Fitting an antibody Fv to bacterial uridine kinase

This site on bacterial uridine kinase mixes acidic, basic and nonpolar side chains across helices, strands and loops. A binder must cover the greasy patches while compensating any charged group that it strips of water.

Target sequence: MDIDSKTIVLVEGMLLFKNELNQYFDYKVFLDVSGTEILKRGKQRDVPKFGLGILQKYRERYIPVYHRYLEIDKPITSAHMVIDNNNIEDPIILKK

Starting Fv: VH: EVQLVESGGGLVQPGKSLKLSCEASGFNLSYYDMHWVRQAPGRGLESVAYIVRLGYRIKYADAVKGRFTVSRDNAKNLLFLQMNILKSEDTAMYYCARDEGAFDYWGQGTMVTVSS VL: DIQMTQSPSSLPASLGDRVTINCQASQDIDTLTNWYQQKPGKAPKLLIYYLAFLEDGVPSRFSGSGSGRDSSFTISSLESEDIGSYYCQQNYNFRATFGPGTKLEIK

Every structure and outcome here is computed, with no affinity measurement behind it. Numbering runs sequentially along each chain, without an antibody numbering scheme. Each round modifies the parent sequence, meaning the best design so far.

1. Do heavy-chain V52A and G101S improve affinity for the target? No, predicted affinity drops. Heavy-chain V52 only grazes target S34, D84 and N86, and the shorter alanine makes no lasting contact. In CDR-H3, serine exchanges the glycine's backbone hydrogen bond to target T36 for a bond to the backbone of G35. Heavy-chain Y31, D33 and R57 each lose a hydrogen bond, although R53 gains some. The losses may outweigh the gains, but neither replacement can be blamed alone.

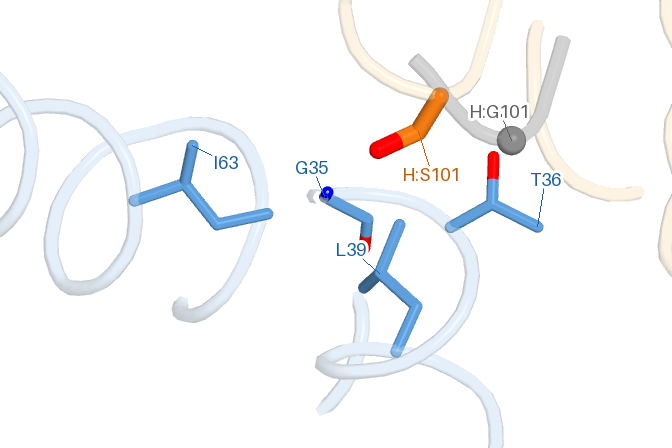
Heavy-chain G101S beside target G35, T36 and L39, with the old side chain gray, the new one orange and target residues blue. In every panel, a dashed line is a polar contact in that particular model; the text follows the consensus of the predictions, so the two can differ.

2. Do heavy-chain R53K and G101S damage binding? They do; modelled binding suffers. In CDR-H2, lysine keeps the arginine's salt bridge to target D32 and trades packing on S34 for a hydrogen bond to the V33 backbone. The serine sits loosely, without the glycine's bond to target T36. Heavy-chain D33 again loses its bond to target S34, and heavy-chain R57 loosens its hold on target D84, so the cost may lie in the surrounding network.

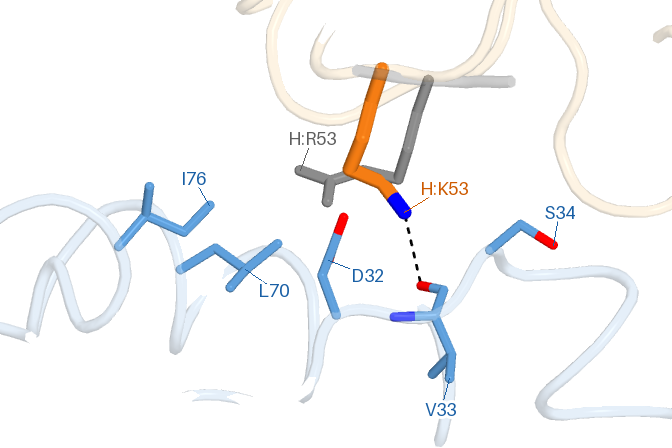
Heavy-chain R53K near target D32, V33 and S34.

3. Would a variant with light-chain Y50L and N91R bind more weakly than the parent sequence, or more strongly? Probably neither; the predictions are roughly equal. In CDR-L2, leucine covers target L39 and L55 as tyrosine does, but no longer reaches R59. The CDR-L3 arginine, like the asparagine, only brushes target T36. A nonpolar side chain against the two target leucines may be enough. The parent sequence stays.

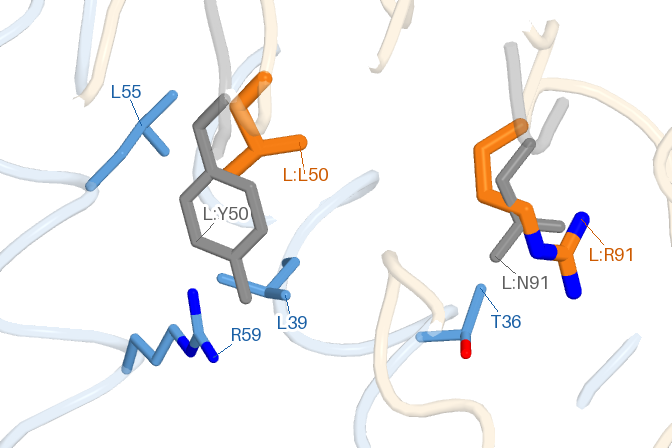
Light-chain Y50L and N91R with target T36, L39, L55 and R59.

4. Is binding increased, decreased or unchanged by heavy-chain R57S with light-chain Y50F? Decreased, and sharply, in the prediction. Heavy-chain R57, in CDR-H2, forms salt bridges and hydrogen bonds with target D84 and D90, while light-chain Y50 lies against target L39, L55 and R59. The variant cannot be placed reliably on the target, so its contacts are unknown. Losing arginine's charge and reach seems costlier than losing a hydroxyl, though this round does not separate them.

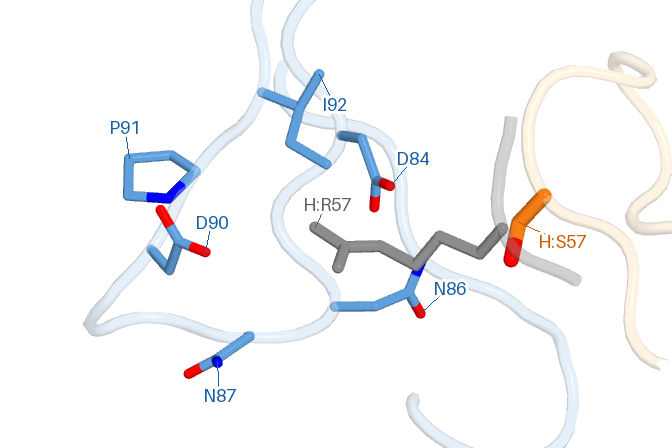
Heavy-chain R57S near target D84, D90 and I92.

5. Could you tell whether heavy-chain Y56I and A102L improve affinity? Yes, computed affinity improves. In CDR-H2, tyrosine rests only on target L94, whereas isoleucine meets D84, I92 and L94. In CDR-H3, alanine has no stable partner, but leucine reaches target R59. Better nonpolar fit at either position plausibly outweighs the lost hydrogen bond between heavy-chain D99 and target T36. Both replacements enter the parent sequence.

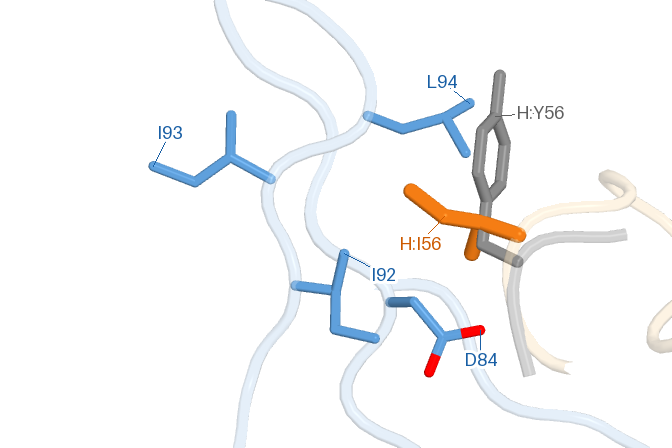
Heavy-chain Y56I beside target D84, I92 and L94.

6. Do heavy-chain R57L and G101R, with light-chain Y92V, harm binding? They do; predicted binding suffers badly. Leucine gives up the salt bridges to target D84 and D90 and touches only N86. The new arginine loses the glycine's bond to target T36 and brings a positive charge close to R59. Valine drops the tyrosine's contacts with target K40, and the whole Fv shifts. Lost charge pairing and new repulsion are both plausible causes.

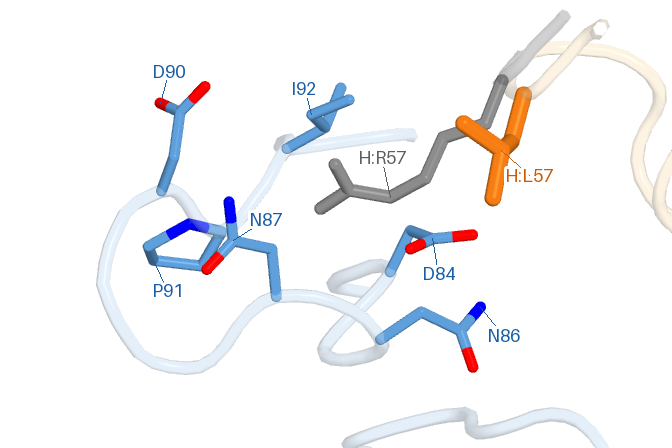
Heavy-chain R57L near target D84, N86 and D90.

7. Would heavy-chain R53M and R57M, with light-chain F53N, make binding weaker or stronger? Much weaker, the model predicts. In the parent sequence, the arginines pair with target D32, D84 and D90, and the CDR-L2 phenylalanine covers target G53 and Q56. No dependable structure emerges for the variant. Methionine offers length without charge, which suggests, without proving, that shape alone does not satisfy these aspartates.

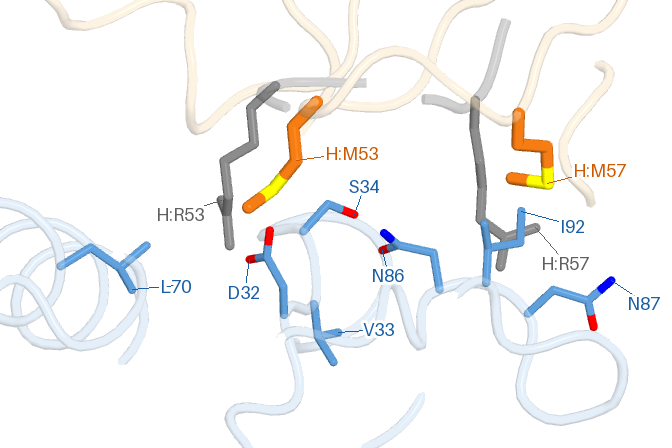
Heavy-chain R53M and R57M with target D32, S34, N86 and I92.

8. How would you classify binding after heavy-chain R53K and E100Q: increased, decreased or unchanged? Increased, as modelled. Lysine preserves the arginine's links to target D32 and V33 and adds packing against D32 and L70. In CDR-H3, glutamine gives up the glutamate's salt bridge to target R59, instead lying against I63 and H67 and hydrogen bonding to H67. Since R53K also appears in the unfavorable second round, its value may depend on its companions. Both replacements are carried forward.

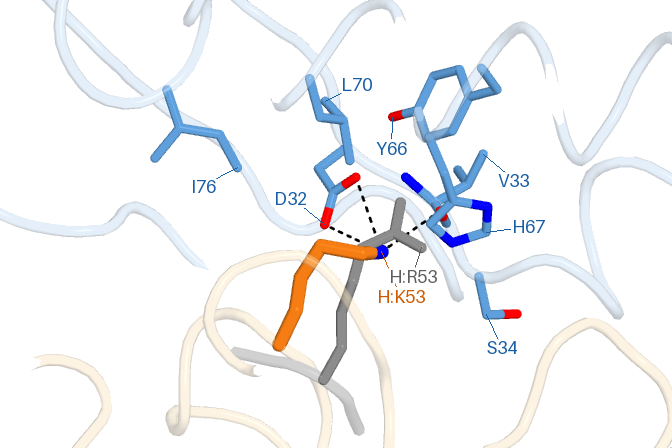
Heavy-chain R53K among target D32, V33 and L70.

9. Do heavy-chain Q100I and G101S, with light-chain D30S, raise affinity? Yes, affinity is predicted to rise. Isoleucine stays against target H67, without the glutamine's hydrogen bond or I63 contact. Heavy-chain S101 settles against target G35, T36 and L39, where glycine makes scant contact. In CDR-L1, serine replaces the aspartate's salt bridge to target K43 with hydrogen bonds. The remodelled CDR-H3 may now accommodate serine better, but the gain belongs to the group. All three join the parent sequence.

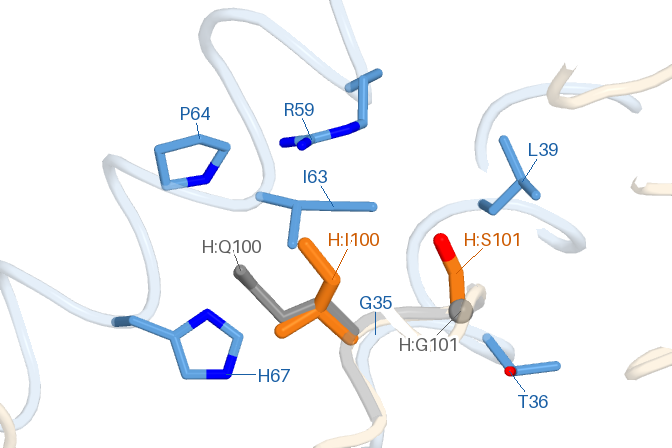
Heavy-chain Q100I and G101S with target G35, T36, L39 and H67.

10. Is binding damaged by heavy-chain S101D with light-chain S30L and F53N? It is; computed binding falls steeply. Aspartate keeps the serine's packing on target T36 and L39 and adds salt bridges to K40 and K43. However, leucine trades hydrogen bonds to target K43 for contact with Q44, and asparagine loses the phenylalanine's coverage of target G53, L55 and Q56. Heavy-chain K53 and L54 also lose packing. The new charge pairs apparently cannot repay these losses.

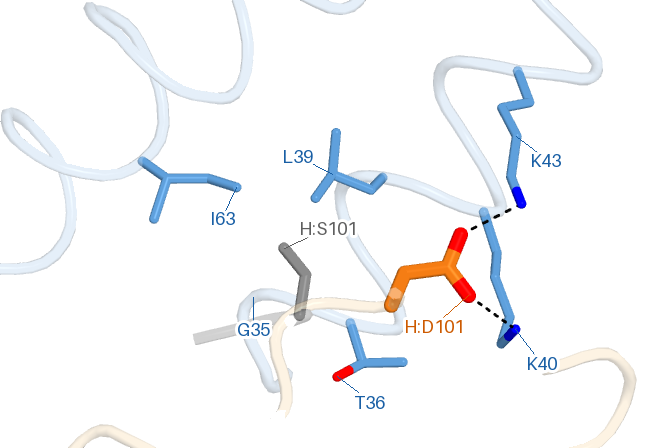
Heavy-chain S101D near target T36, K40 and K43.

11. Would a variant with heavy-chain K53I and I100Y and light-chain F94G bind more weakly or more strongly? Far more weakly, by prediction. Isoleucine loses the lysine's salt bridge to target D32 and bond to V33, while glycine removes the CDR-L3 ring from target N86. Tyrosine extends contact from target H67 to I63 and P64, but heavy-chain L54 loses much of its packing. Disruption around target D32 probably contributes.

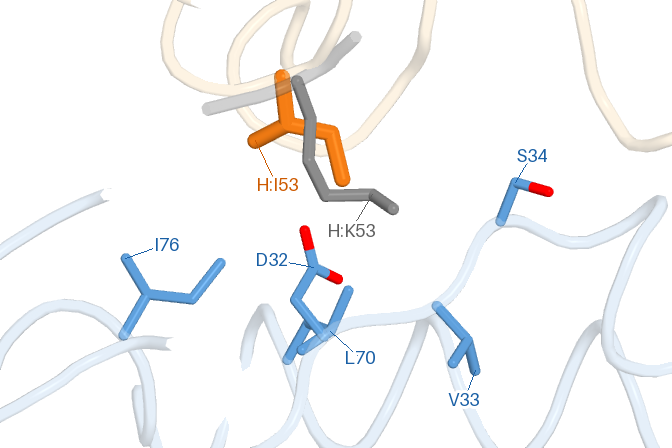
Heavy-chain K53I beside target D32, V33 and L70.

12. Do heavy-chain Y31M, L54F and R57Y leave binding increased, decreased or unchanged? Greatly decreased, in the model. In CDR-H1, methionine still meets target L70 and E71, but the backbone bond to H67 disappears. Where leucine spans target D32, I76, V82 and D84, phenylalanine reaches only I76. The new tyrosine keeps target I92 but cannot reproduce the arginine's salt bridges. Aromatic bulk appears a poor substitute for fit and charge in CDR-H2.

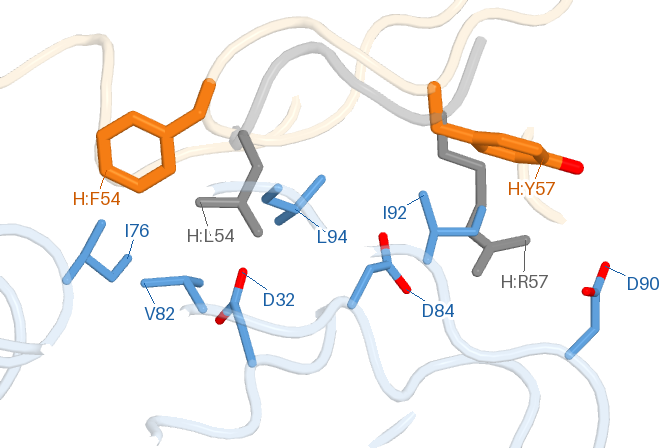
Heavy-chain R57Y and L54F with target I76, D84, D90 and I92.

13. Can light-chain Y50F and Y92V improve affinity? No, predicted affinity is about steady. Phenylalanine retains the contacts with target L39, L55 and R59, so the hydroxyl looks dispensable. Valine lets go of target K40, perhaps offset by new bonds from heavy-chain D33 and Y50 to target S34. This tolerance points toward the heavy-chain replacements as the trouble in rounds 4 and 6. Neither replacement is kept.

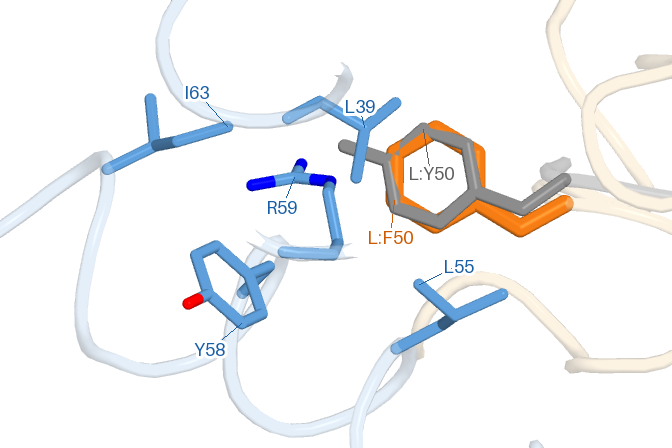
Light-chain Y50F beside target L39, L55 and R59.

14. Do heavy-chain Y31R, Y50L and D104E impair binding? They do; a large loss is expected. Arginine keeps target L70 and reaches I76, but loses the tyrosine's E71 contact and backbone bond to H67. Leucine removes a faint contact with target S34, while glutamate turns a marginal approach to target R59 into a salt bridge. Heavy-chain L54 and I56 both lose target D84, hinting at a disturbed CDR-H2, but the contacts do not fully explain so large a fall.

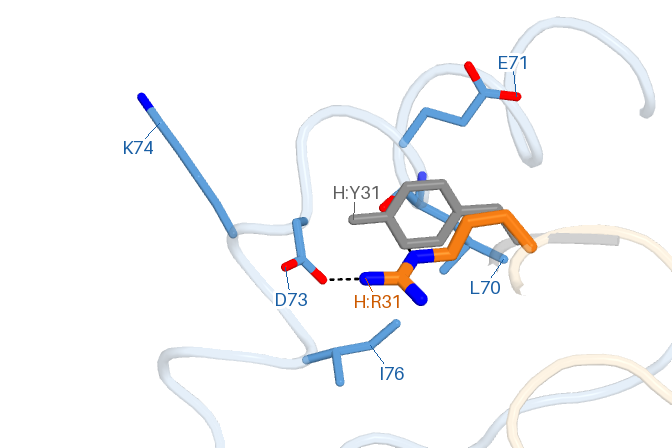
Heavy-chain Y31R near target L70, E71 and I76.

15. Would heavy-chain L54I and S101Y, with light-chain Y50Q, give weaker or stronger binding? Much weaker, according to the prediction. Isoleucine keeps the leucine's target contacts except D32. Tyrosine adds target R59 and I63 to the serine's contacts, while glutamine keeps target L39 and L55 but loses R59. Light-chain S30, Y49 and N91 also lose contacts. The bulky ring may displace its neighbors, and a polar amide may suit the target leucines poorly. The parent sequence stands.

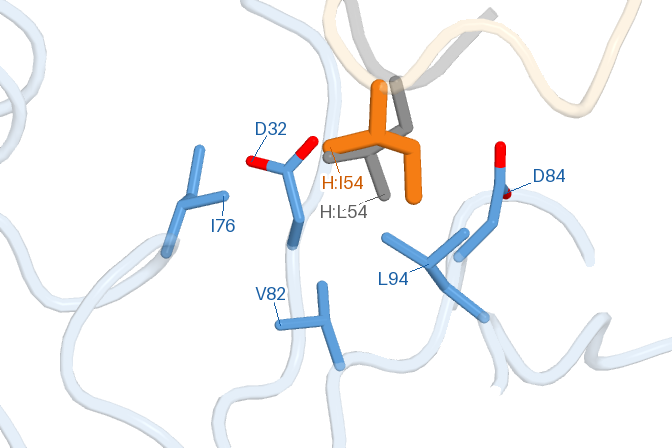
Heavy-chain L54I among target D32, I76, V82 and D84.

The best design comes from round 9 and is predicted to bind far better than the start. It carries heavy-chain R53K, Y56I, E100I, G101S and A102L, plus light-chain D30S.

Final Fv: VH: EVQLVESGGGLVQPGKSLKLSCEASGFNLSYYDMHWVRQAPGRGLESVAYIVKLGIRIKYADAVKGRFTVSRDNAKNLLFLQMNILKSEDTAMYYCARDISLFDYWGQGTMVTVSS VL: DIQMTQSPSSLPASLGDRVTINCQASQDISTLTNWYQQKPGKAPKLLIYYLAFLEDGVPSRFSGSGSGRDSSFTISSLESEDIGSYYCQQNYNFRATFGPGTKLEIK

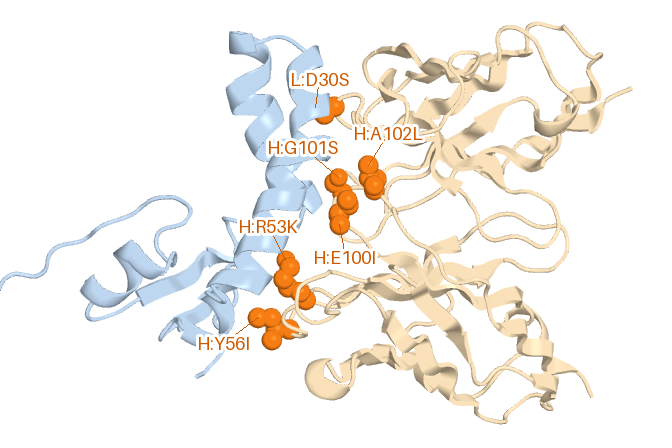
The final complex, with the target pale blue, the binder pale orange and side chains that differ from the start as orange spheres.

The predictions favor a CDR-H2 that combines positive charge with aliphatic packing. Heavy-chain R57 pairs with target D84 and D90, and lysine or arginine at heavy-chain 53 pairs with target D32. Between them, heavy-chain L54 and I56 cover target I76, V82, I92 and L94. Heavy-chain Y31 holds the target helix bearing H67, L70 and E71.

In CDR-H3, the favored pattern is an uncharged heavy-chain residue 100 against target H67, a small residue 101 beside target T36, and leucine 102 on target R59. Light-chain S30 hydrogen bonds to target K43, while light-chain F53 and a hydrophobic residue 50 cover the patch around target L55. Light-chain 91 and 92 appear more tolerant.

The predictions argue against removing either CDR-H2 positive charge, putting a bulky or charged residue at heavy-chain 101, or replacing heavy-chain Y31, heavy-chain L54 or light-chain F53. Each warning rests on replacements made in combination. A new salt bridge is no assurance of better predicted binding when existing packing is lost along with it.